A phenylalanine on a strand near the C-terminus distinguished the binding site on the target, an antibiotic biosynthesis monooxygenase from Zymomonas. Its ring lay where two parts of an 86-residue minibinder met the target: an extended segment running along that strand, and a helix reaching across the neighbouring helical surface. All structures and binding outcomes described here were predicted by computation, and none came from an assay.

Target sequence: MTNAIDIVASVQAKEGHEAEVEKIMKAAVPPSRAEAGNVKYDVHKDLQHKGHFVFIERWANNAAIGEHGATPHFQKLVHDLEPISDGLDVVFLECLTEKSLA

Starting binder: HHFNFHFKKSGKSWLLKVMIAMQVFIVKNALEELVKIGKLSPEVERFINEVDFINNNFKGFSKKEMKEALKILARIKKKAEKLLAQ

Backbone model:
């Protein structure tokens, strides 16, 4: 399949580390958006849960995700988040209602 | 099928676990494409089973086992990509 792949990745900051987690996640946005295979890369603050932040991403294909995972900025992001976060969830999704791209 | 994974606070090794989860996703998609285009073989079946074992168990692996799993996934990925290019 040649359909784009959506990713929802959420992070729960440890209490007292909310601002730093937000800063780290925001810093990942420009280099991730610069990758050729990136269609969308946004960080969001959960309006209902303190210190819960969410990446909403779209990648062109399987290879783009592999290239993203190999980048220094992705590996730095994960490394920097781990000591100040209580959880990380990642979901890989196929959009069921997306029109095919030509 | 959704690829879902969740990492609770489990000490060190988030990077290794994230890398395994991403490589499982990538390799499994490559193997599924081989099946879809009619290139299923005993070799491809063994790769599928090995990837499935890693996917089902890696959260309980030691650091040494996670590093070994990454090596196995890299080898399978390389072979699967070669088969797709033929």
């Amino acid at each position: 399949m040649t359909n784009a792949i959506d990713i929802v990745a959420s992070v729960q900051a440890k209490e007292g580390h909310e601002a730093e987690v937000e800063k780290i996640m925001k810093a990942a946005v420009p280099p991730s958006r610069a990758e050729a295979g990136n269609v969308k890369y946004d960080v969001h603050k959960d309006l209902q849960h303190k210190g819960h932040f969410v990446f909403i991403e779209r990648w062109a294909n399987n290879a783009a995700i592999g290239e993203h995972g190999a980048t220094p900025h992705f590996q730095k992001l994960v490394h920097d988040l781990e000591p100040i976060s209580d959880g990380l969830d990642v979901v890989f999704l196929e959009c069921l209602t997306e029109k095919s791209l030509a | 099928h959704h690829f879902n994974f969740h990492f609770k606070k489990s000490g060190k090794s988030w990077l290794l676990k994230v890398m395994i989860a991403m490589q499982v996703f990538i390799v499994k998609n490559a193997l599924e494409e081989l099946v879809k285009i009619g290139k299923l073989s005993p070799e491809v079946e063994r790769f599928i089973n090995e990837v499935d074992f890693i996917n089902n168990n890696f959260k309980g692996f030691s650091k040494k086992e996670m590093k070994e799993a990454l090596k196995i996934l890299a080898r399978i990925k390389k072979k699967a990509e070669k088969l797709l290019a033929q």

Initially, binder Phe3, Phe5 and Phe7 made backbone hydrogen bonds with target Phe92, Val90 and Leu88, respectively, while the binder's first helix stretched from target Glu82 to Asn62. Each mutant was compared with the parent sequence, meaning the best design up to that point.

## Mutant 1: K9L

Following K9L, the binder was predicted to bind more tightly. Lys9, in its first strand, had made no steady contact, whereas Leu9 rested against target Leu88 and formed a backbone hydrogen bond with it. The strand pairing also shifted: binder Phe5 now bonded to target Phe92 in place of binder Phe3, and binder Phe7 to target Val90. A nonpolar side chain beside Leu88 plausibly favoured this new register. K9L was carried forward.

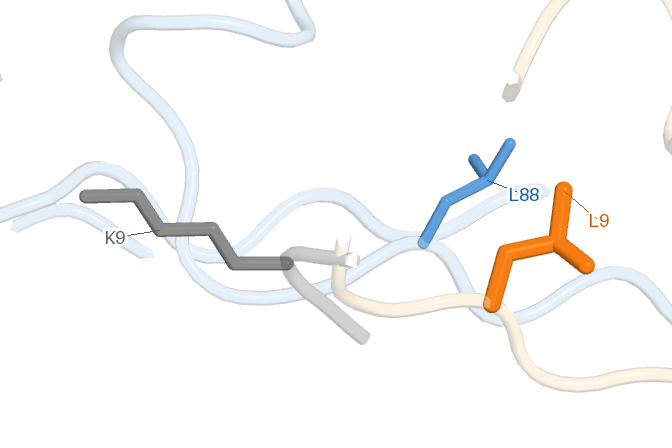
K9L beside target Leu88, with the old binder laid onto the new pose, the old side chain gray, the new one orange and the target blue. Dashes in these pictures mark polar contacts in a single prediction; the text follows the consensus of the predictions, so the two can differ.

## Mutant 2: F3I/F5Y

F3I/F5Y was computed to be unfavourable for binding. Binder position 3 had no steady contact with either side chain, and Tyr5 preserved the interactions with target Phe92. Elsewhere, hydrogen bonds to target Glu82 appeared, but packing against target Gln75 and Ile65 disappeared. The local contacts did not explain the decline, and neither mutation was kept.

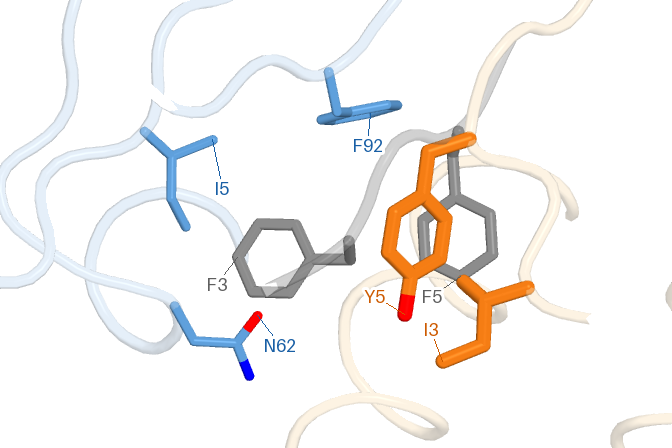
F3I/F5Y with target Ile5, Asn62 and Phe92.

## Mutant 3: L9D

As a result of L9D, predicted affinity was lost. Binder Asp9 only grazed target Gly87, giving up both the backbone bond and the packing with target Leu88. Aspartate is charged and a poor strand former, which probably made it unsuitable here. Leu9 was retained.

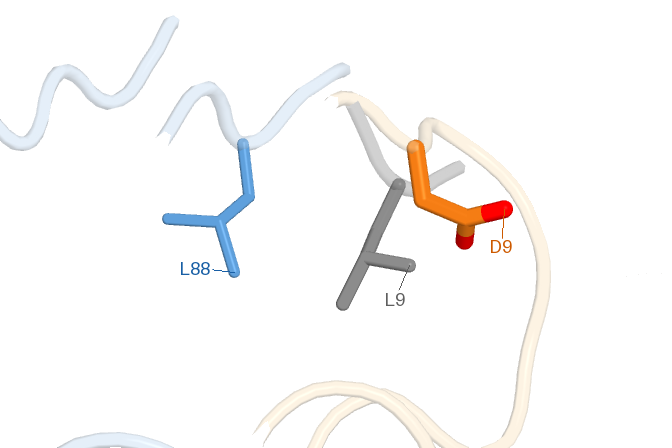
L9D beside target Leu88.

## Mutant 4: K12L/E33R

With K12L/E33R, the binder was expected to bind less tightly, and the pair was dropped. Binder loop residue 12 brushed target Glu82 before and after, while helix residue 33 made no steady contact. Removing a positive charge near the glutamate may have mattered, but the contacts gave no clear explanation.

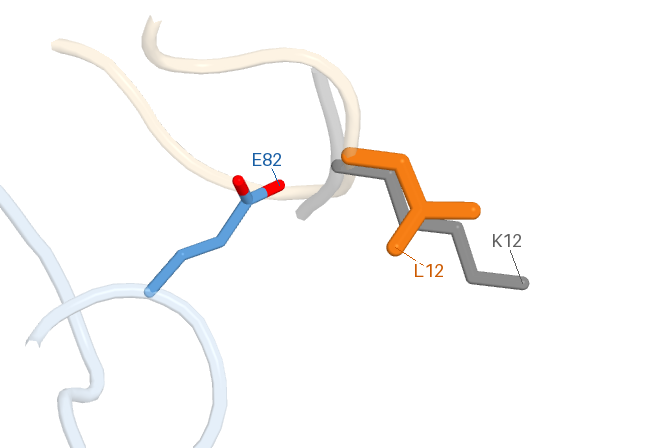
K12L near target Glu82.

## Mutant 5: W14L

W14L was predicted to be favourable for binding and entered the parent sequence. At the start of the binder helix, Trp14 had touched target Leu81, Glu82, Ser85, Gly87 and Leu88, with a backbone hydrogen bond to Glu82. Leu14 lay against only Val78 and Glu82, and binder Phe7 and Leu9 also lost some packing. The smaller residue perhaps seated the helix more comfortably, a reminder that broader contact need not mean better fit.

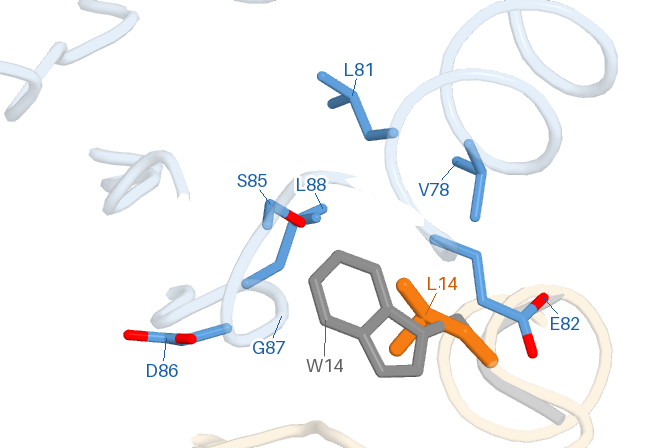
W14L among target Val78, Leu81, Glu82 and Leu88.

## Mutant 6: V18I

Modelled affinity was neither gained nor lost through V18I. Binder Val18 had contacted target Phe74, and isoleucine additionally reached target Val78, Leu88 and Val90. This hydrophobic patch apparently accommodated the extra methyl group without rewarding it, so valine stayed.

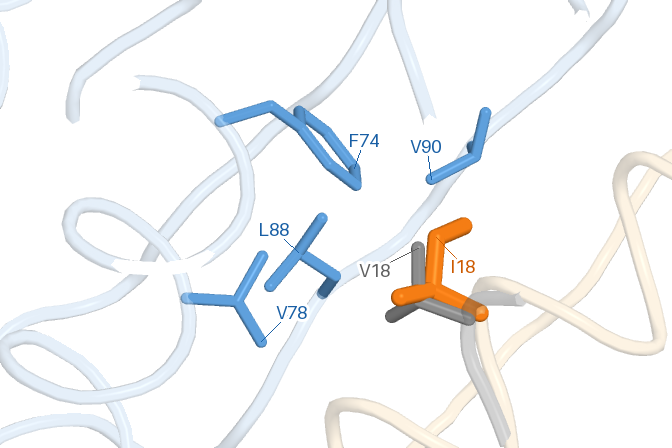
V18I with target Phe74, Val78, Leu88 and Val90.

## Mutant 7: K8T/M22V

Following K8T/M22V, weaker binding was predicted. On the binder strand, Thr8 replaced the lysine's packing against target Asp89 with a hydrogen bond. On the helix, Met22 had spanned target Ile65, Gly69 and Phe74, whereas Val22 scarcely reached Ile65 and Phe92. Losing the long, flexible side chain seemed the likelier cause, although the mutations were not separated. Both were discarded.

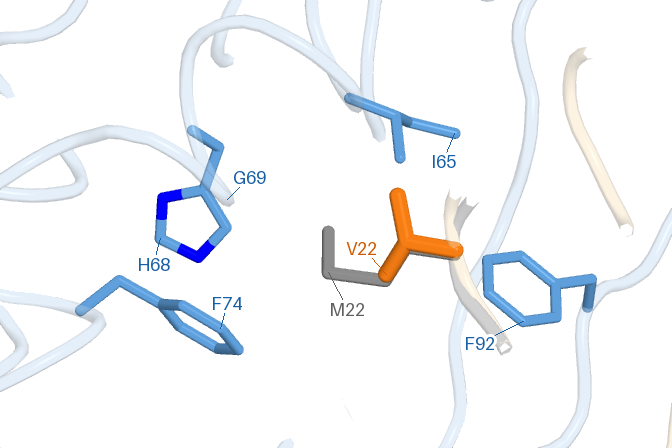
M22V with target Ile65, Gly69, Phe74 and Phe92.

## Mutant 8: M19L/K28G

M19L/K28G was favourable for computed binding, and both mutations were carried forward. Binder Met19 had only skimmed target Gln75, but Leu19 settled against target Gly69, where the absence of a side chain lets a nonpolar group approach closely. Binder position 28, also helical, had no steady contact in either form. The new packing offered a plausible reason, but neither mutation could be credited alone.

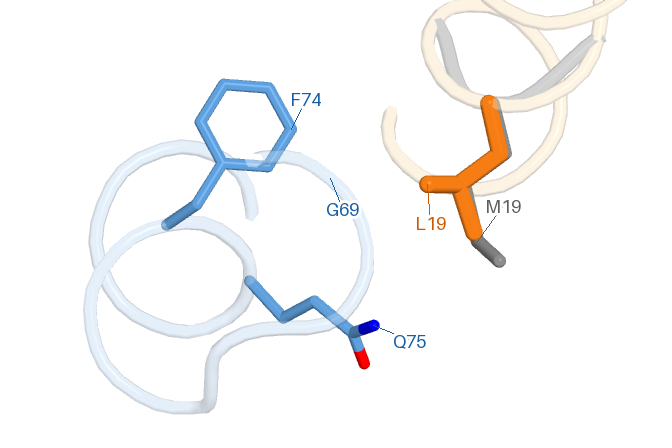
M19L near target Gly69, Phe74 and Gln75.

## Mutant 9: F5Y/V35I

F5Y/V35I left predicted affinity about where it was. Binder Tyr5 still leaned on target Phe92 but lacked the backbone bond to it, and helix position 35 made no steady contact. Binder Val18 lost touch with target Val78, and binder Ile26 its hydrogen bond to target Asn62, without evident cost. The parent sequence was unchanged.

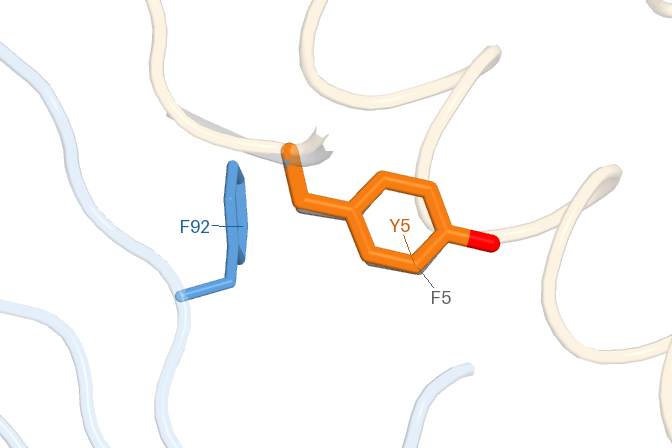
F5Y beside target Phe92.

## Mutant 10: S13N

After S13N, the binder was expected to bind about as tightly as the parent sequence, which was retained. The backbone of binder Ser13, just before the helix, had hydrogen-bonded to target Glu82, while Asn13 made only glancing contact. That bond therefore appeared dispensable.

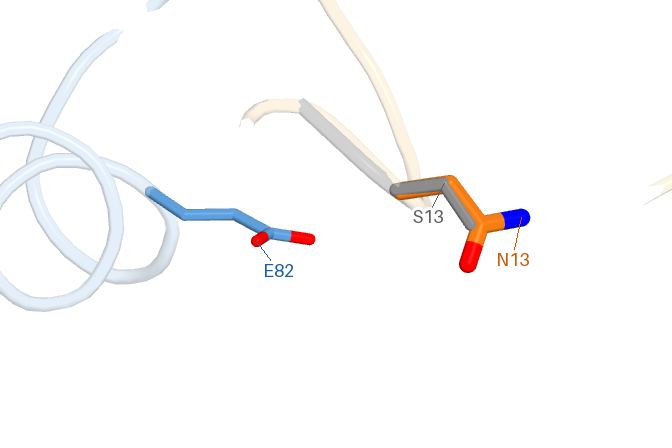
S13N near target Glu82.

## Mutant 11: F5Y

F5Y alone was neutral for predicted binding and was not adopted. As in mutant 9, binder Tyr5 kept the packing against target Phe92 and lost the backbone bond, suggesting that either aromatic ring would serve. This cast some suspicion on F3I in mutant 2, although the parent sequence had since changed.

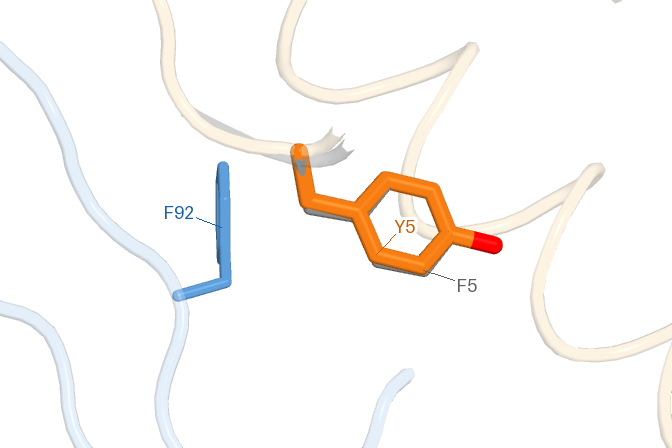
The single mutation F5Y with target Phe92.

## Mutant 12: F5D/K12H

As a result of F5D/K12H, computed affinity fell. Binder Asp5 kept the backbone bond to target Phe92 but lost the packing, the reverse of tyrosine in mutant 11. Binder His12, like lysine, hardly met target Glu82. Ring contact thus seemed more valuable than the bond, though K12H may have contributed. The pair was set aside.

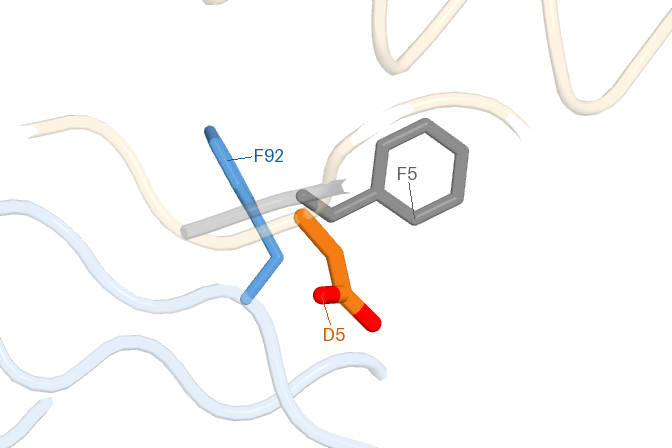
F5D beside target Phe92.

## Mutant 13: I26V

Following I26V, binding was modelled to be about as tight as before. Valine preserved this binder helix position's backbone hydrogen bond to target Asn62 and its contacts with Asn62 and Ile65, so the extra methyl group appeared unnecessary. Binder Phe5 lost its backbone bond to target Phe92 without apparent penalty. Ile26 remained.

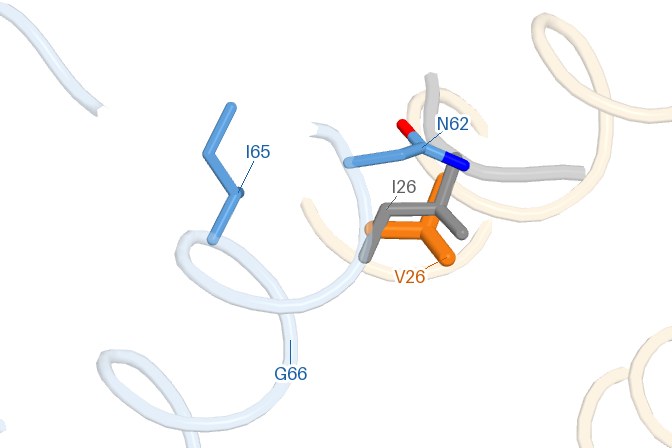
I26V with target Asn62, Ile65 and Gly66.

## Mutant 14: F7Y/N29S

F7Y/N29S was predicted to be neutral and was not carried forward. Binder Tyr7 matched phenylalanine in bonding to the backbone of target Val90 and lying against Phe92. The shorter Ser29 lost the asparagine's hydrogen bond to target Asn62, which was probably worth little unless the tyrosine compensated.

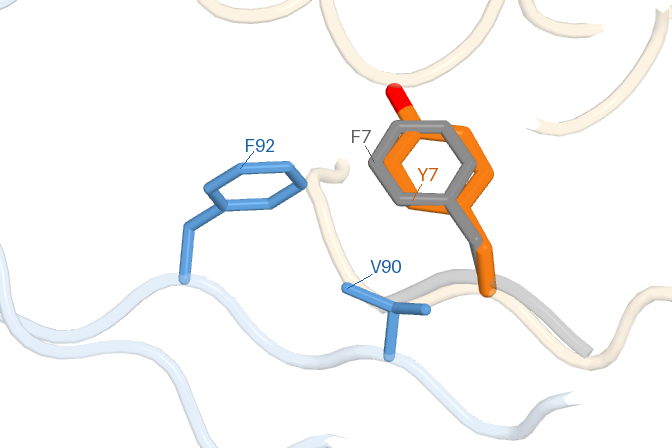
F7Y with target Val90 and Phe92.

## Mutant 15: F5D/L14M

Predicted affinity was lost with F5D/L14M, and the parent sequence stood. Binder Asp5 again kept only the backbone bond to target Phe92. Binder Met14 extended its reach to target Leu81 and Gly87, while binder Met22 and Phe25 lost contact with target Ile65. The declines in both F5D mutants implicated aspartate, without isolating it.

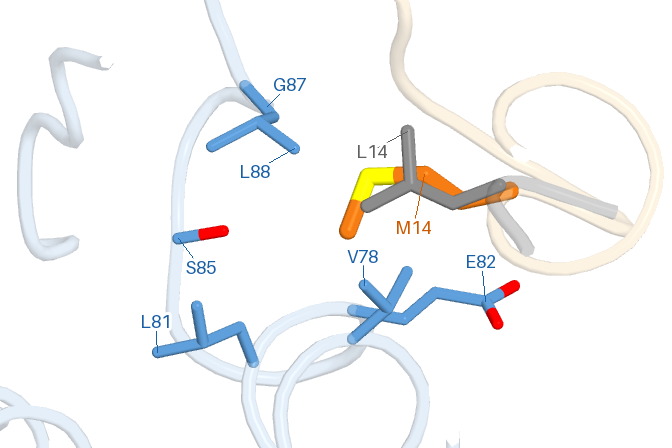
L14M among target Val78, Leu81, Glu82 and Gly87.

## Mutant 16: L15A/E33A

Following L15A/E33A, the binder was predicted to bind far less tightly. Binder Leu15 had nestled against target Gln75 and Val78, whereas Ala15 offered only a backbone hydrogen bond to target Glu82. Binder Ala33 lost a marginal contact with target Met1. Removal of the leucine's packing between the helices was the more probable cause, and neither mutation was kept.

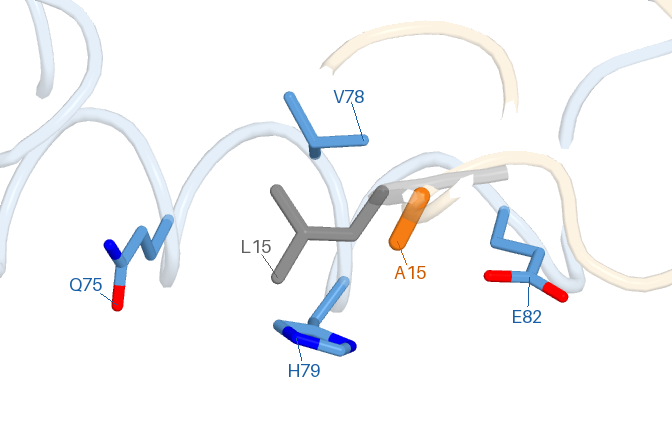
L15A with target Gln75, Val78, His79 and Glu82.

## Mutant 17: L9Y/A30L

L9Y/A30L was strongly unfavourable for modelled binding and was discarded. Binder Tyr9 maintained the backbone bond with target Leu88, and helix residue 30 still only brushed target Asn62, although binder Val18 lost contact with target Val78. Added bulk at either position might have disturbed the fit, but the contacts did not account for so large a decline.

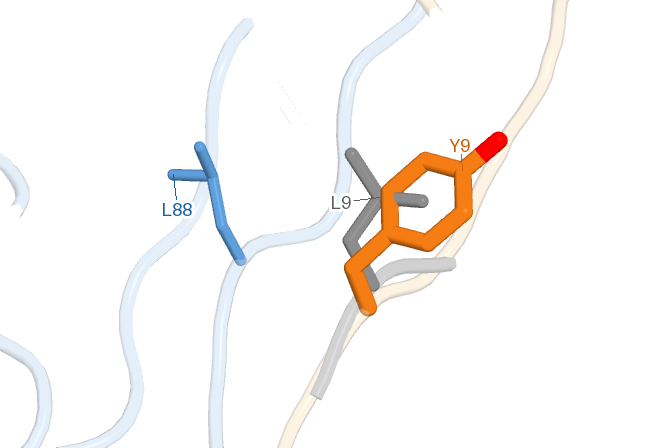
L9Y beside target Leu88.

## Mutant 18: L15W

As a result of L15W, much predicted affinity was lost, and leucine was retained. Binder Trp15 contacted the same target residues, Gln75 and Val78, so contacts alone gave no explanation. Together with the alanine mutant, this suggested a space suited to a medium-sized side chain.

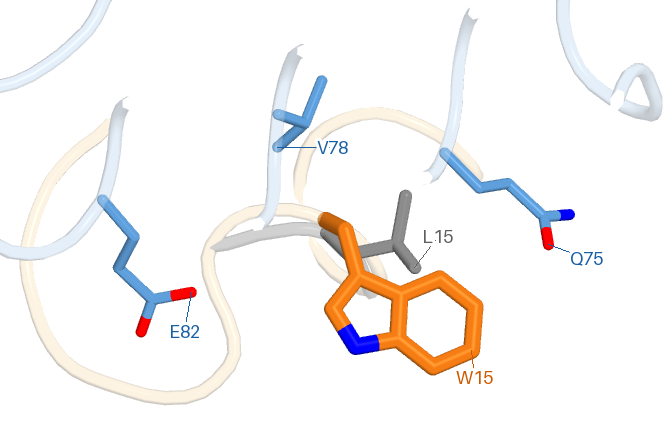
L15W with target Gln75, Val78 and Glu82.

## The resulting design

The best design was mutant 8, which carried K9L/W14L/M19L/K28G relative to the starting binder. It was predicted to bind far better than that binder, and its interface was modelled with confidence.

Final sequence: HHFNFHFKLSGKSLLLKVLIAMQVFIVGNALEELVKIGKLSPEVERFINEVDFINNNFKGFSKKEMKEALKILARIKKKAEKLLAQ

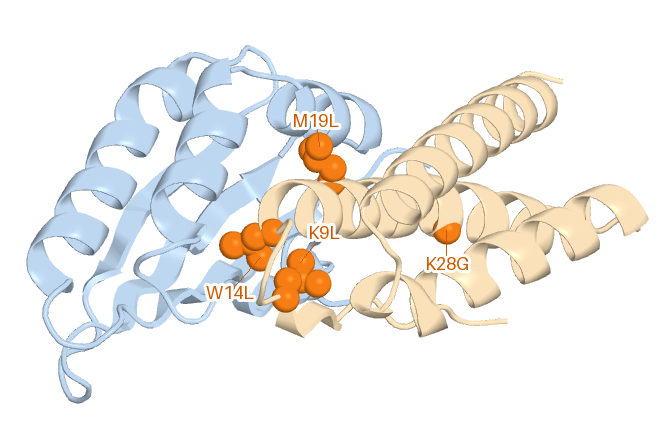
The final complex, with the target pale blue, the binder pale orange and side chains differing from the start as orange spheres.

The predictions favoured a binder whose residues 5, 7 and 9 paired with the backbone of target Phe92, Val90 and Leu88. Aromatic side chains at binder positions 5 and 7 suited the Phe92 ring, and leucine fared best at position 9. Along the binder helix, they favoured leucines at 14 and 15 around target Val78, valine or isoleucine at 18 against Phe74, and a long methionine at 22 across Ile65, Gly69 and Phe74. Binder Leu19, introduced together with Gly28, covered target Gly69, while binder Phe25, never varied, and a branched aliphatic residue at 26 met target Ile65.

The predictions disfavoured lysine or aspartate at binder position 9 and tryptophan at 14 or 15. Less certainly, because the evidence came from double mutants, they argued against aspartate at 5, short side chains at 15 or 22, and combined bulk at 9 and 30. Individual hydrogen bonds to target Asn62 and Glu82 appeared to matter less than nonpolar side chains of fitting size.